A nanobody against a Dehalococcoidia phosphohydrolase-associated domain

The target, from a phosphohydrolase-associated domain-containing protein of Dehalococcoidia: MSPETREAANALRQFLFERVYNIAREEAERAREVVRLLYQYLIGHDEALPTEYKLRDESVARRVVDYIAGMTDNYAQGMAERIITSQHERKARI

The starting nanobody: QVQLVESGGGSVQAGGSLRLSCAASGYTVVLINIGWFRQAPGKEREGVAALRTSSGKLYYADSVKGRFTVSLDNAKNTVYLQMNSLKPEDTALYYCAAALLFRGSFDNEDYYDYWGQGTQVTVSA

Computed backbone of the complex, before any changes:
């Protein structure tokens, strides 16, 4: 392998590693942001909890945490967007 | 309901400085993306500077890099824009904007959920 080919391969490898690392870091940051939004919303809207979480003999905060902890990432992201859209549509119509 | 109130605008001569403030109130959820936009007469509104509060990531438009600094005071729920070395082309109505989630860019105004009323900055030659 020529020195030029080796340098190009190393540059490509570094670029791909950094891209994957940056994507993973962004996904983690987004997940933390979504969880914070859901927690802050649900702590003030515990009527939105599923029945099985409403019936638990624990604090509201613990039930909310347990509900969020059981979500898939896709479900959590979808709920966060619905919360935002609902508030945005309500404001736009009034 | 989230409300954003800008202050600190005014008139200054070229080379001068101003510090804009954006006080946020009425929110029960964390504001994830907070930024400053500006609109000069007859021009489209453009992104100036922004902060992603979860990571501290910063954005600055090329035209203001090195002259403007955005910062957050969590204790006061206030975001600042320190504007130094001001130029006549910085003259505009400056808006504070905030989002509940980061949606992929700092300078797309469609990605911000809440907006202030704006504060005028005028820079004389």
């Amino acid at each position: 392998m020529s020195p030029e080919t080796r340098e190009a391969a190393n540059a490509l490898r570094q670029f791909l590693f950094e891209r994957v690392y940056n994507i993973a870091r962004e996904e983690a940051e987004r997940a933390r942001e979504v969880v914070r939004l859901l927690y802050q919303y649900l702590i003030g809207h515990d009527e939105a909890l599923p029945t099985e979480y409403k019936l638990r003999d624990e604090s509201v905060a613990r039930r909310v945490v347990d509900y969020i902890a059981g979500m898939t990432d896709n479900y959590a992201q979808g709920m966060a967007e619905r919360i935002i859209t609902s508030q945005h549509e309500r404001k736009a119509r009034i | 309901q989230v409300q954003l109130v800008e202050s600190g605008g005014g008139s200054v001569q070229a080379g001068g400085s101003l510090r804009l403030s954006c006080a946020a109130s009425g929110y029960t959820v964390v504001l994830i993306n907070i930024g400053w936009f500006r609109q000069a007469p007859g021009k489209e509104r453009e992104g100036v500077a922004a902060l992603r509060t979860s990571s501290g990531k910063l954005y600055y438009a090329d035209s203001v890099k090195g002259r403007f600094t955005v910062s957050l005071d969590n204790a006061k729920n206030t975001v600042y824009l320190q504007m130094n070395s001001l130029k006549p082309e910085d003259t505009a109505l400056y808006y504070c904007a905030a989002a509940l989630l980061f949606r992929g860019s700092f300078d797309n105004e469609d990605y911000y959920d809440y907006w202030g009323q704006g504060t005028q900055v005028t820079v004389s030659a």

The site lay on target helices spanning Glu26 to Tyr41 and Gln77 to Lys91. It included an acidic patch (Glu26, Glu29, Glu33) and a hydrophobic one (Val34, Leu37, Ile84), which the nanobody met with its loops CDR1, CDR2 and CDR3. All structures and binding outcomes here were computed, not measured. Numbering runs sequentially along each chain, without an antibody scheme. Every replacement was in the nanobody, and each design was built on and compared with the template, the best sequence so far.

The first design, Ile32Leu with Phe102Leu, was predicted to bind more weakly. In the starting template, CDR1 Ile32 rested against target Glu33, and the backbone of CDR3 Phe102 hydrogen-bonded to target Arg30. The variant could not be docked reliably, leaving its new contacts unknown.

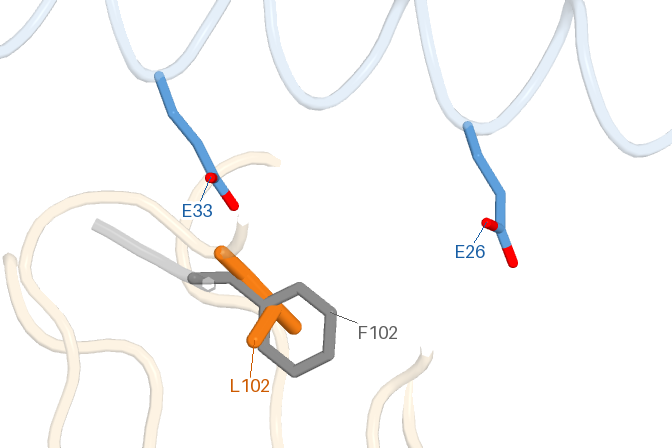
Phe102Leu near target Glu26 and Glu33, with the old side chain gray, the new one orange and target residues blue. Throughout, dashed lines are the polar contacts of just the one model drawn; some don't hold up in repeat predictions, and the text doesn't count them.

Ser55Ala with Asp113Ser came out behind in the prediction. CDR2 Ser55 had hydrogen-bonded to target Glu29 through both backbone and side chain, while CDR3 Asp113 only grazed target Ile84 and His88. No dependable pose emerged, but alanine's lack of a hydroxyl was a plausible cost.

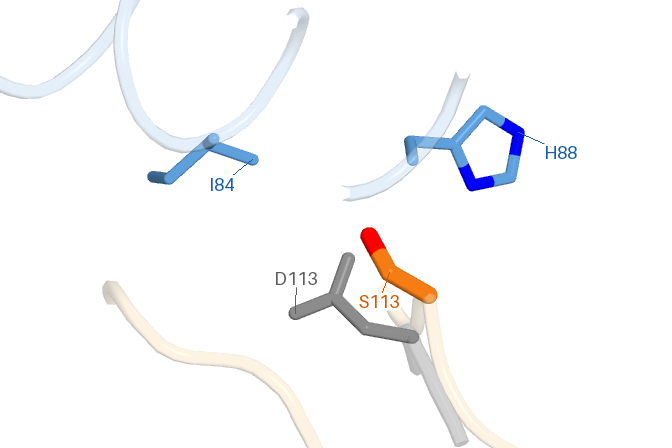
Asp113Ser near target Ile84 and His88.

Pairing Ile32Leu with Tyr114Met gave weaker predicted binding. Methionine could not reproduce the hydrogen bond from CDR3 Tyr114 to target Gln87, and leucine again changed the shape next to target Glu33. With the pose uncertain, either could have been responsible.

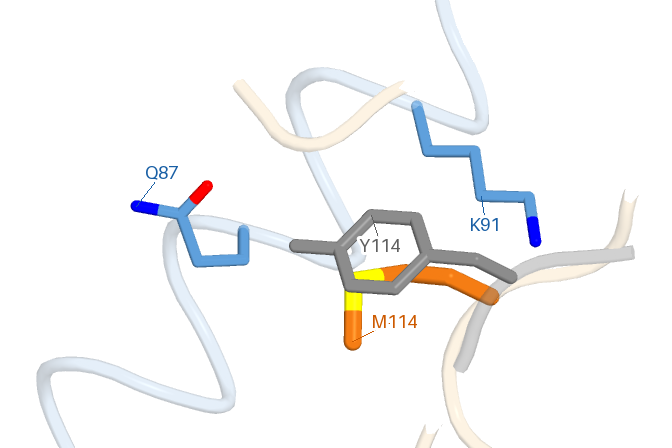
Tyr114Met near target Gln87 and Lys91.

Val29Ile with Leu31Pro, both in CDR1, was predicted to bind more tightly. Val29 had lain against target Leu37 and Gln40, whereas the longer isoleucine touched Leu37 and Tyr41. Position 31 made no lasting target contact before or after, though proline may have stiffened the loop. This design became the template.

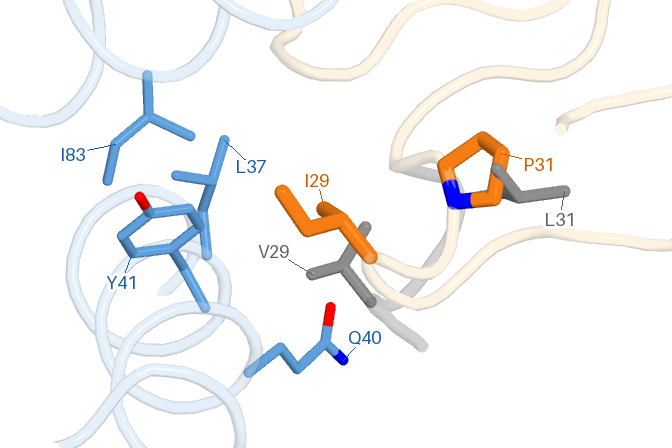
Val29Ile and Leu31Pro with target Leu37, Gln40, Tyr41 and Ile83.

Ser54Lys with Gly104Glu fell far behind in the prediction. CDR2 Ser54 had sat against target Glu33 and hydrogen-bonded to it, while CDR3 Gly104 had no stable contact. No reliable pose was found. Lysine may have been too long for the serine's place, or glutamate unwelcome near an acidic surface.

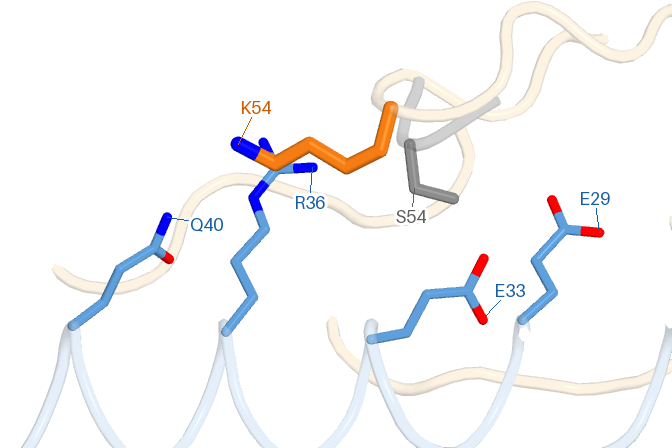
Ser54Lys laid onto the template's pose, with target Glu29, Glu33, Arg36 and Gln40.

Ile29Tyr with Leu58Thr was predicted to bind more weakly. Tyrosine kept target Leu37 and Tyr41 and added Gln40, while CDR2 position 58 stayed off the interface. Nanobody Asp113 traded packing on target His88 for a backbone hydrogen bond to Lys91. These contacts did not clearly explain the decline.

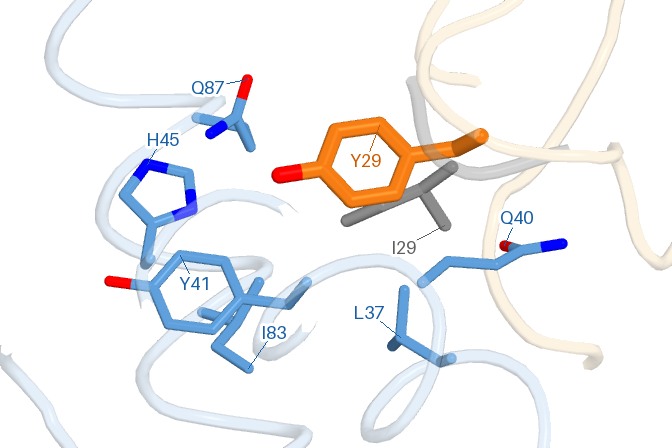
Ile29Tyr with target Leu37, Gln40, Tyr41 and Gln87.

Predicted binding was much weaker with Ile32Phe and Tyr114Arg. Ile32 had nestled against target Glu33 and Arg36, where a ring might not fit. Tyr114 only brushed target Gln87 and Lys91 in this template, and arginine could have been repelled by that lysine. The pose was too uncertain to test either idea.

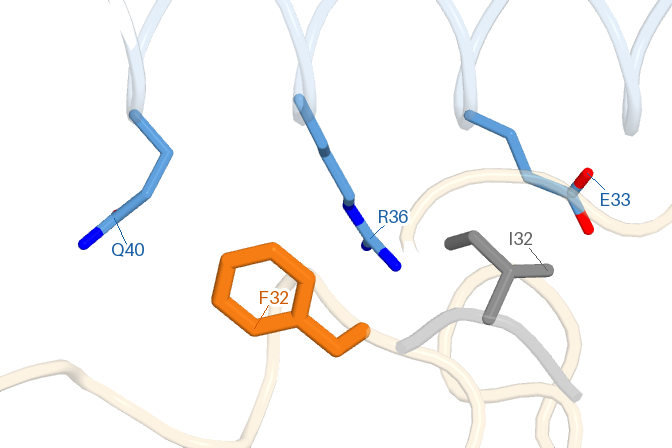
Ile32Phe with target Glu33, Arg36 and Gln40.

Arg52His with Arg103Met came out far behind in the prediction. CDR2 Arg52 had formed salt bridges with target Glu26, Glu29 and Glu33, and CDR3 Arg103 with target Glu81. The variant had no trustworthy pose. Histidine is shorter and mostly neutral, and methionine is uncharged, so lost charge pairing was a likely cause.

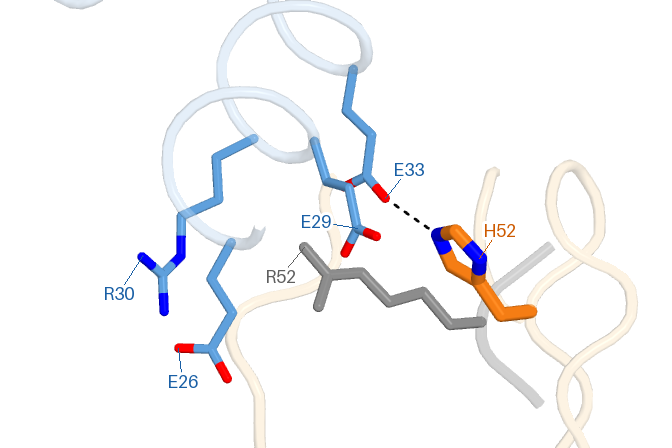
Arg52His with target Glu26, Glu29, Arg30 and Glu33.

Ile29Leu with Val30Ile came out ahead in the prediction. Leucine gave up target Leu37, kept Tyr41 and reached Gln40 and Gln87, thereby touching both helices. CDR1 Ile30, like the valine, lay against target Gln40 and hydrogen-bonded to it through the backbone. Leucine's reach may have helped, although its effect was not isolated. Both replacements entered the template.

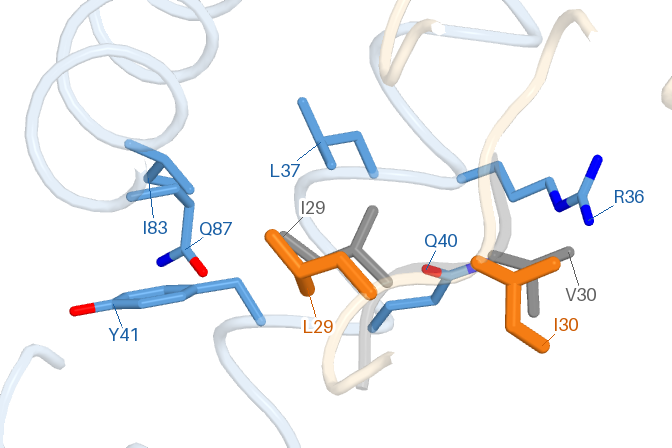
Ile29Leu and Val30Ile with target Leu37, Gln40, Tyr41 and Gln87.

Ser54Tyr with Leu100Trp was predicted to bind much more weakly. Ser54 had hydrogen-bonded to target Glu33, and CDR3 Leu100 had packed against target Ile84 and Gln87. Large rings at these close contacts may have crowded the interface, but the variant could not be placed with confidence.

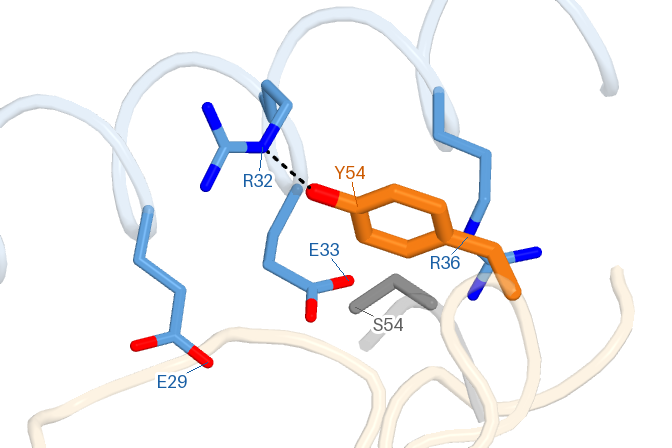
Ser54Tyr with target Glu29, Arg32, Glu33 and Arg36.

Ile32Val with Asn33Leu gave tighter predicted binding. The smaller valine kept target Glu33 and released Arg36, while nanobody position 33 made no persistent contact in either form. Elsewhere, nanobody Phe102 gained packing against target Arg30, suggesting that the loops had settled differently. This pair was carried into the template.

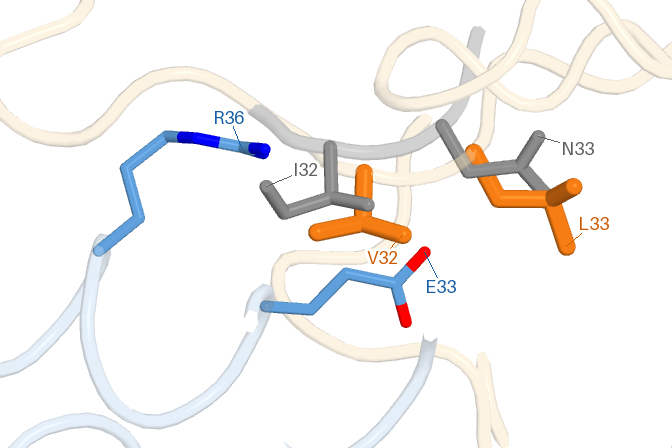
Ile32Val and Asn33Leu with target Glu33 and Arg36.

Val32Tyr with Arg52Lys landed far behind in the prediction, and no credible pose was obtained. Tyrosine put bulk where valine had met target Glu33. Lysine kept the positive charge but lacked arginine's broad guanidinium group, which may have been needed to span target Glu26, Glu29 and Glu33.

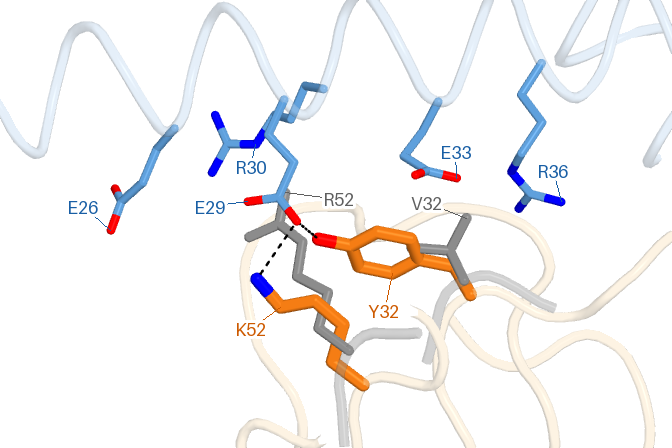
Arg52Lys and Val32Tyr with target Glu26, Glu29, Glu33 and Arg36.

With Leu101Glu and Asp113Pro, predicted binding was far weaker. CDR3 Leu101 had sat among target Glu33, Val34, Leu37 and Ile84, a largely hydrophobic setting where a negative charge should be costly. Proline also removed the Asp113 side chain, which now hydrogen-bonded to target His88. The variant's pose remained unresolved.

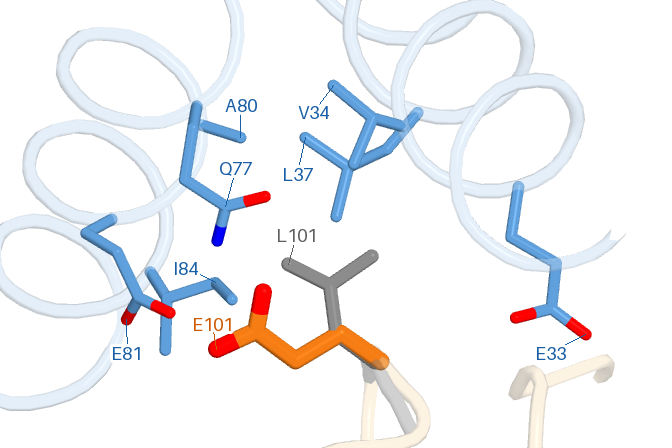
Leu101Glu laid onto the template's pose, with target Glu33, Val34, Leu37 and Ile84.

Ile30Val with Leu101Phe was predicted to bind much more weakly. Valine preserved the contacts with target Gln40. Phenylalanine kept target Val34 and Ile84 but exchanged Glu33 and Leu37 for Gln77. Nanobody Phe102 lost its packing on target Arg30, while nanobody Thr53 gained a hydrogen bond to Arg36. Since valine had served in earlier templates, the ring was the likelier problem.

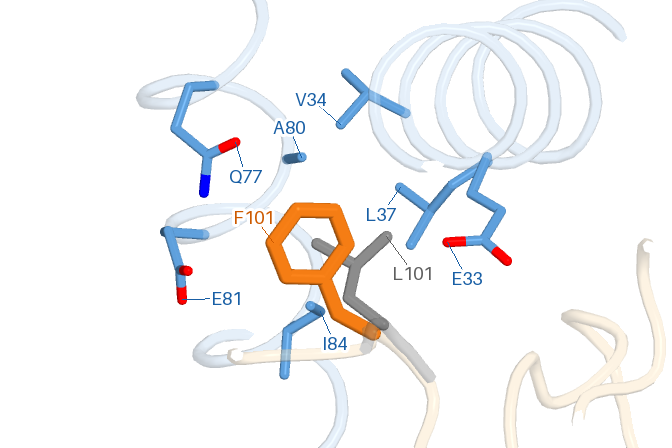
Leu101Phe with target Val34, Leu37, Gln77 and Ile84.

Leu29Glu with Gly104Asp came out well behind in the prediction. Glutamate touched target Leu37 and hydrogen-bonded to Gln87, but lost leucine's packing on Gln40 and Tyr41. Aspartate lost glycine's faint contact with target Arg30. Again nanobody Phe102 stopped packing on Arg30, and Thr53 bonded to target Arg36. The new polar contacts apparently could not offset the lost packing or added negative charge.

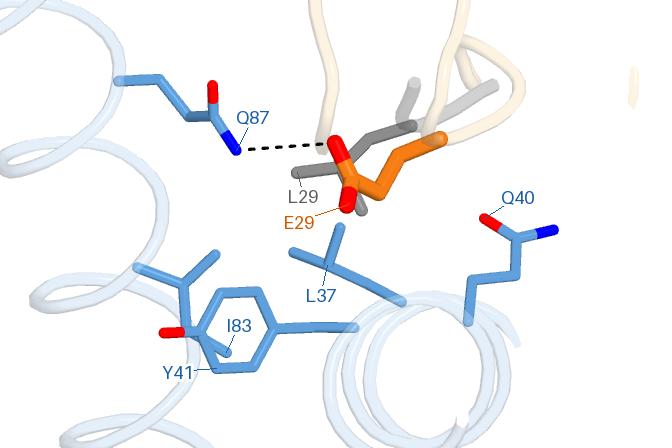
Leu29Glu with target Leu37, Gln40, Tyr41 and Gln87.

Leu29Phe with Lys57Arg led to weaker predicted binding. Phenylalanine kept leucine's partners and added target Ile83, but nanobody Ile30 no longer packed on Gln40. CDR2 Lys57 had formed salt bridges with target Glu26 and Glu29. Arginine kept only Glu26 and approached target Arg25, a probable source of repulsion.

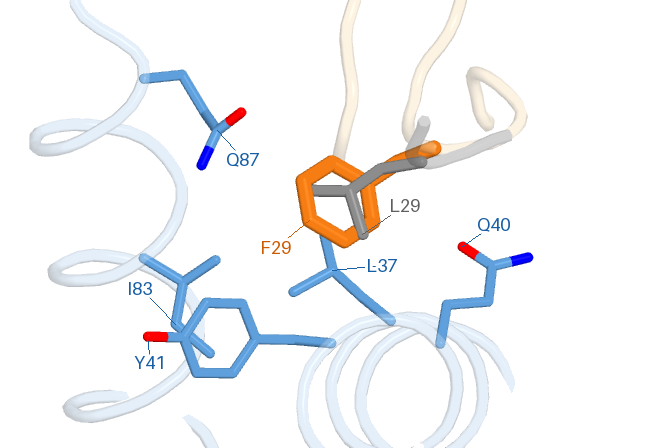
Leu29Phe with target Gln40, Tyr41, Ile83 and Gln87.

Leu29Met with Asp113Gly was predicted to bind far more weakly. Methionine also kept leucine's partners and added target Ile83. Glycine lost the hydrogen bond and packing with target His88, merely skimming it and Lys91, and the pose shifted. Losing that anchor may have mattered, as may the flexibility of both new residues.

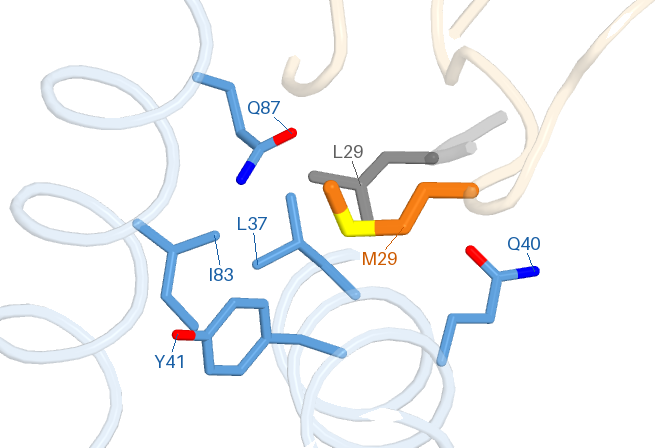
Leu29Met with target Gln40, Tyr41, Ile83 and Gln87.

The best design overall carried Val29Leu, Val30Ile, Leu31Pro, Ile32Val and Asn33Leu, all in CDR1. It was predicted to bind far more tightly than the starting nanobody, with a confidently modelled interface.

Its sequence: QVQLVESGGGSVQAGGSLRLSCAASGYTLIPVLIGWFRQAPGKEREGVAALRTSSGKLYYADSVKGRFTVSLDNAKNTVYLQMNSLKPEDTALYYCAAALLFRGSFDNEDYYDYWGQGTQVTVSA

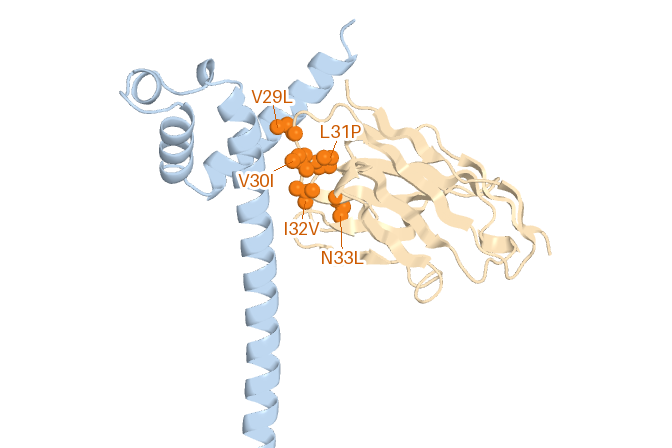
The whole final complex, with the target pale blue, the nanobody pale orange and side chains differing from the start as orange spheres.

Because replacements came in pairs, preferences at single positions remain inferences. Against the target's acidic patch, the predictions favored keeping nanobody Arg52 and Lys57 for salt bridges, and small Ser54 and Ser55 for hydrogen bonds. On the other helix, they favored keeping nanobody Arg103 opposite target Glu81 and Asp113 against His88. Even designs with charge-preserving swaps at 52 or 57 fell behind.

For packing, the predictions favored moderately sized aliphatic side chains in the nanobody: Leu101 among target Val34, Leu37 and Ile84, Leu100 against Ile84, Leu29 against Gln40, Tyr41 and Gln87, Ile30 against Gln40, and compact Val32 beside Glu33. Nanobody Phe102 held target Arg30, while Pro31 and Leu33 accompanied predicted gains without steady contact. The predictions disfavored designs with aromatic rings at nanobody positions 29, 32, 54, 100 or 101, or acidic residues at 29, 101 or 104. Fit appeared to matter more than touching additional target residues.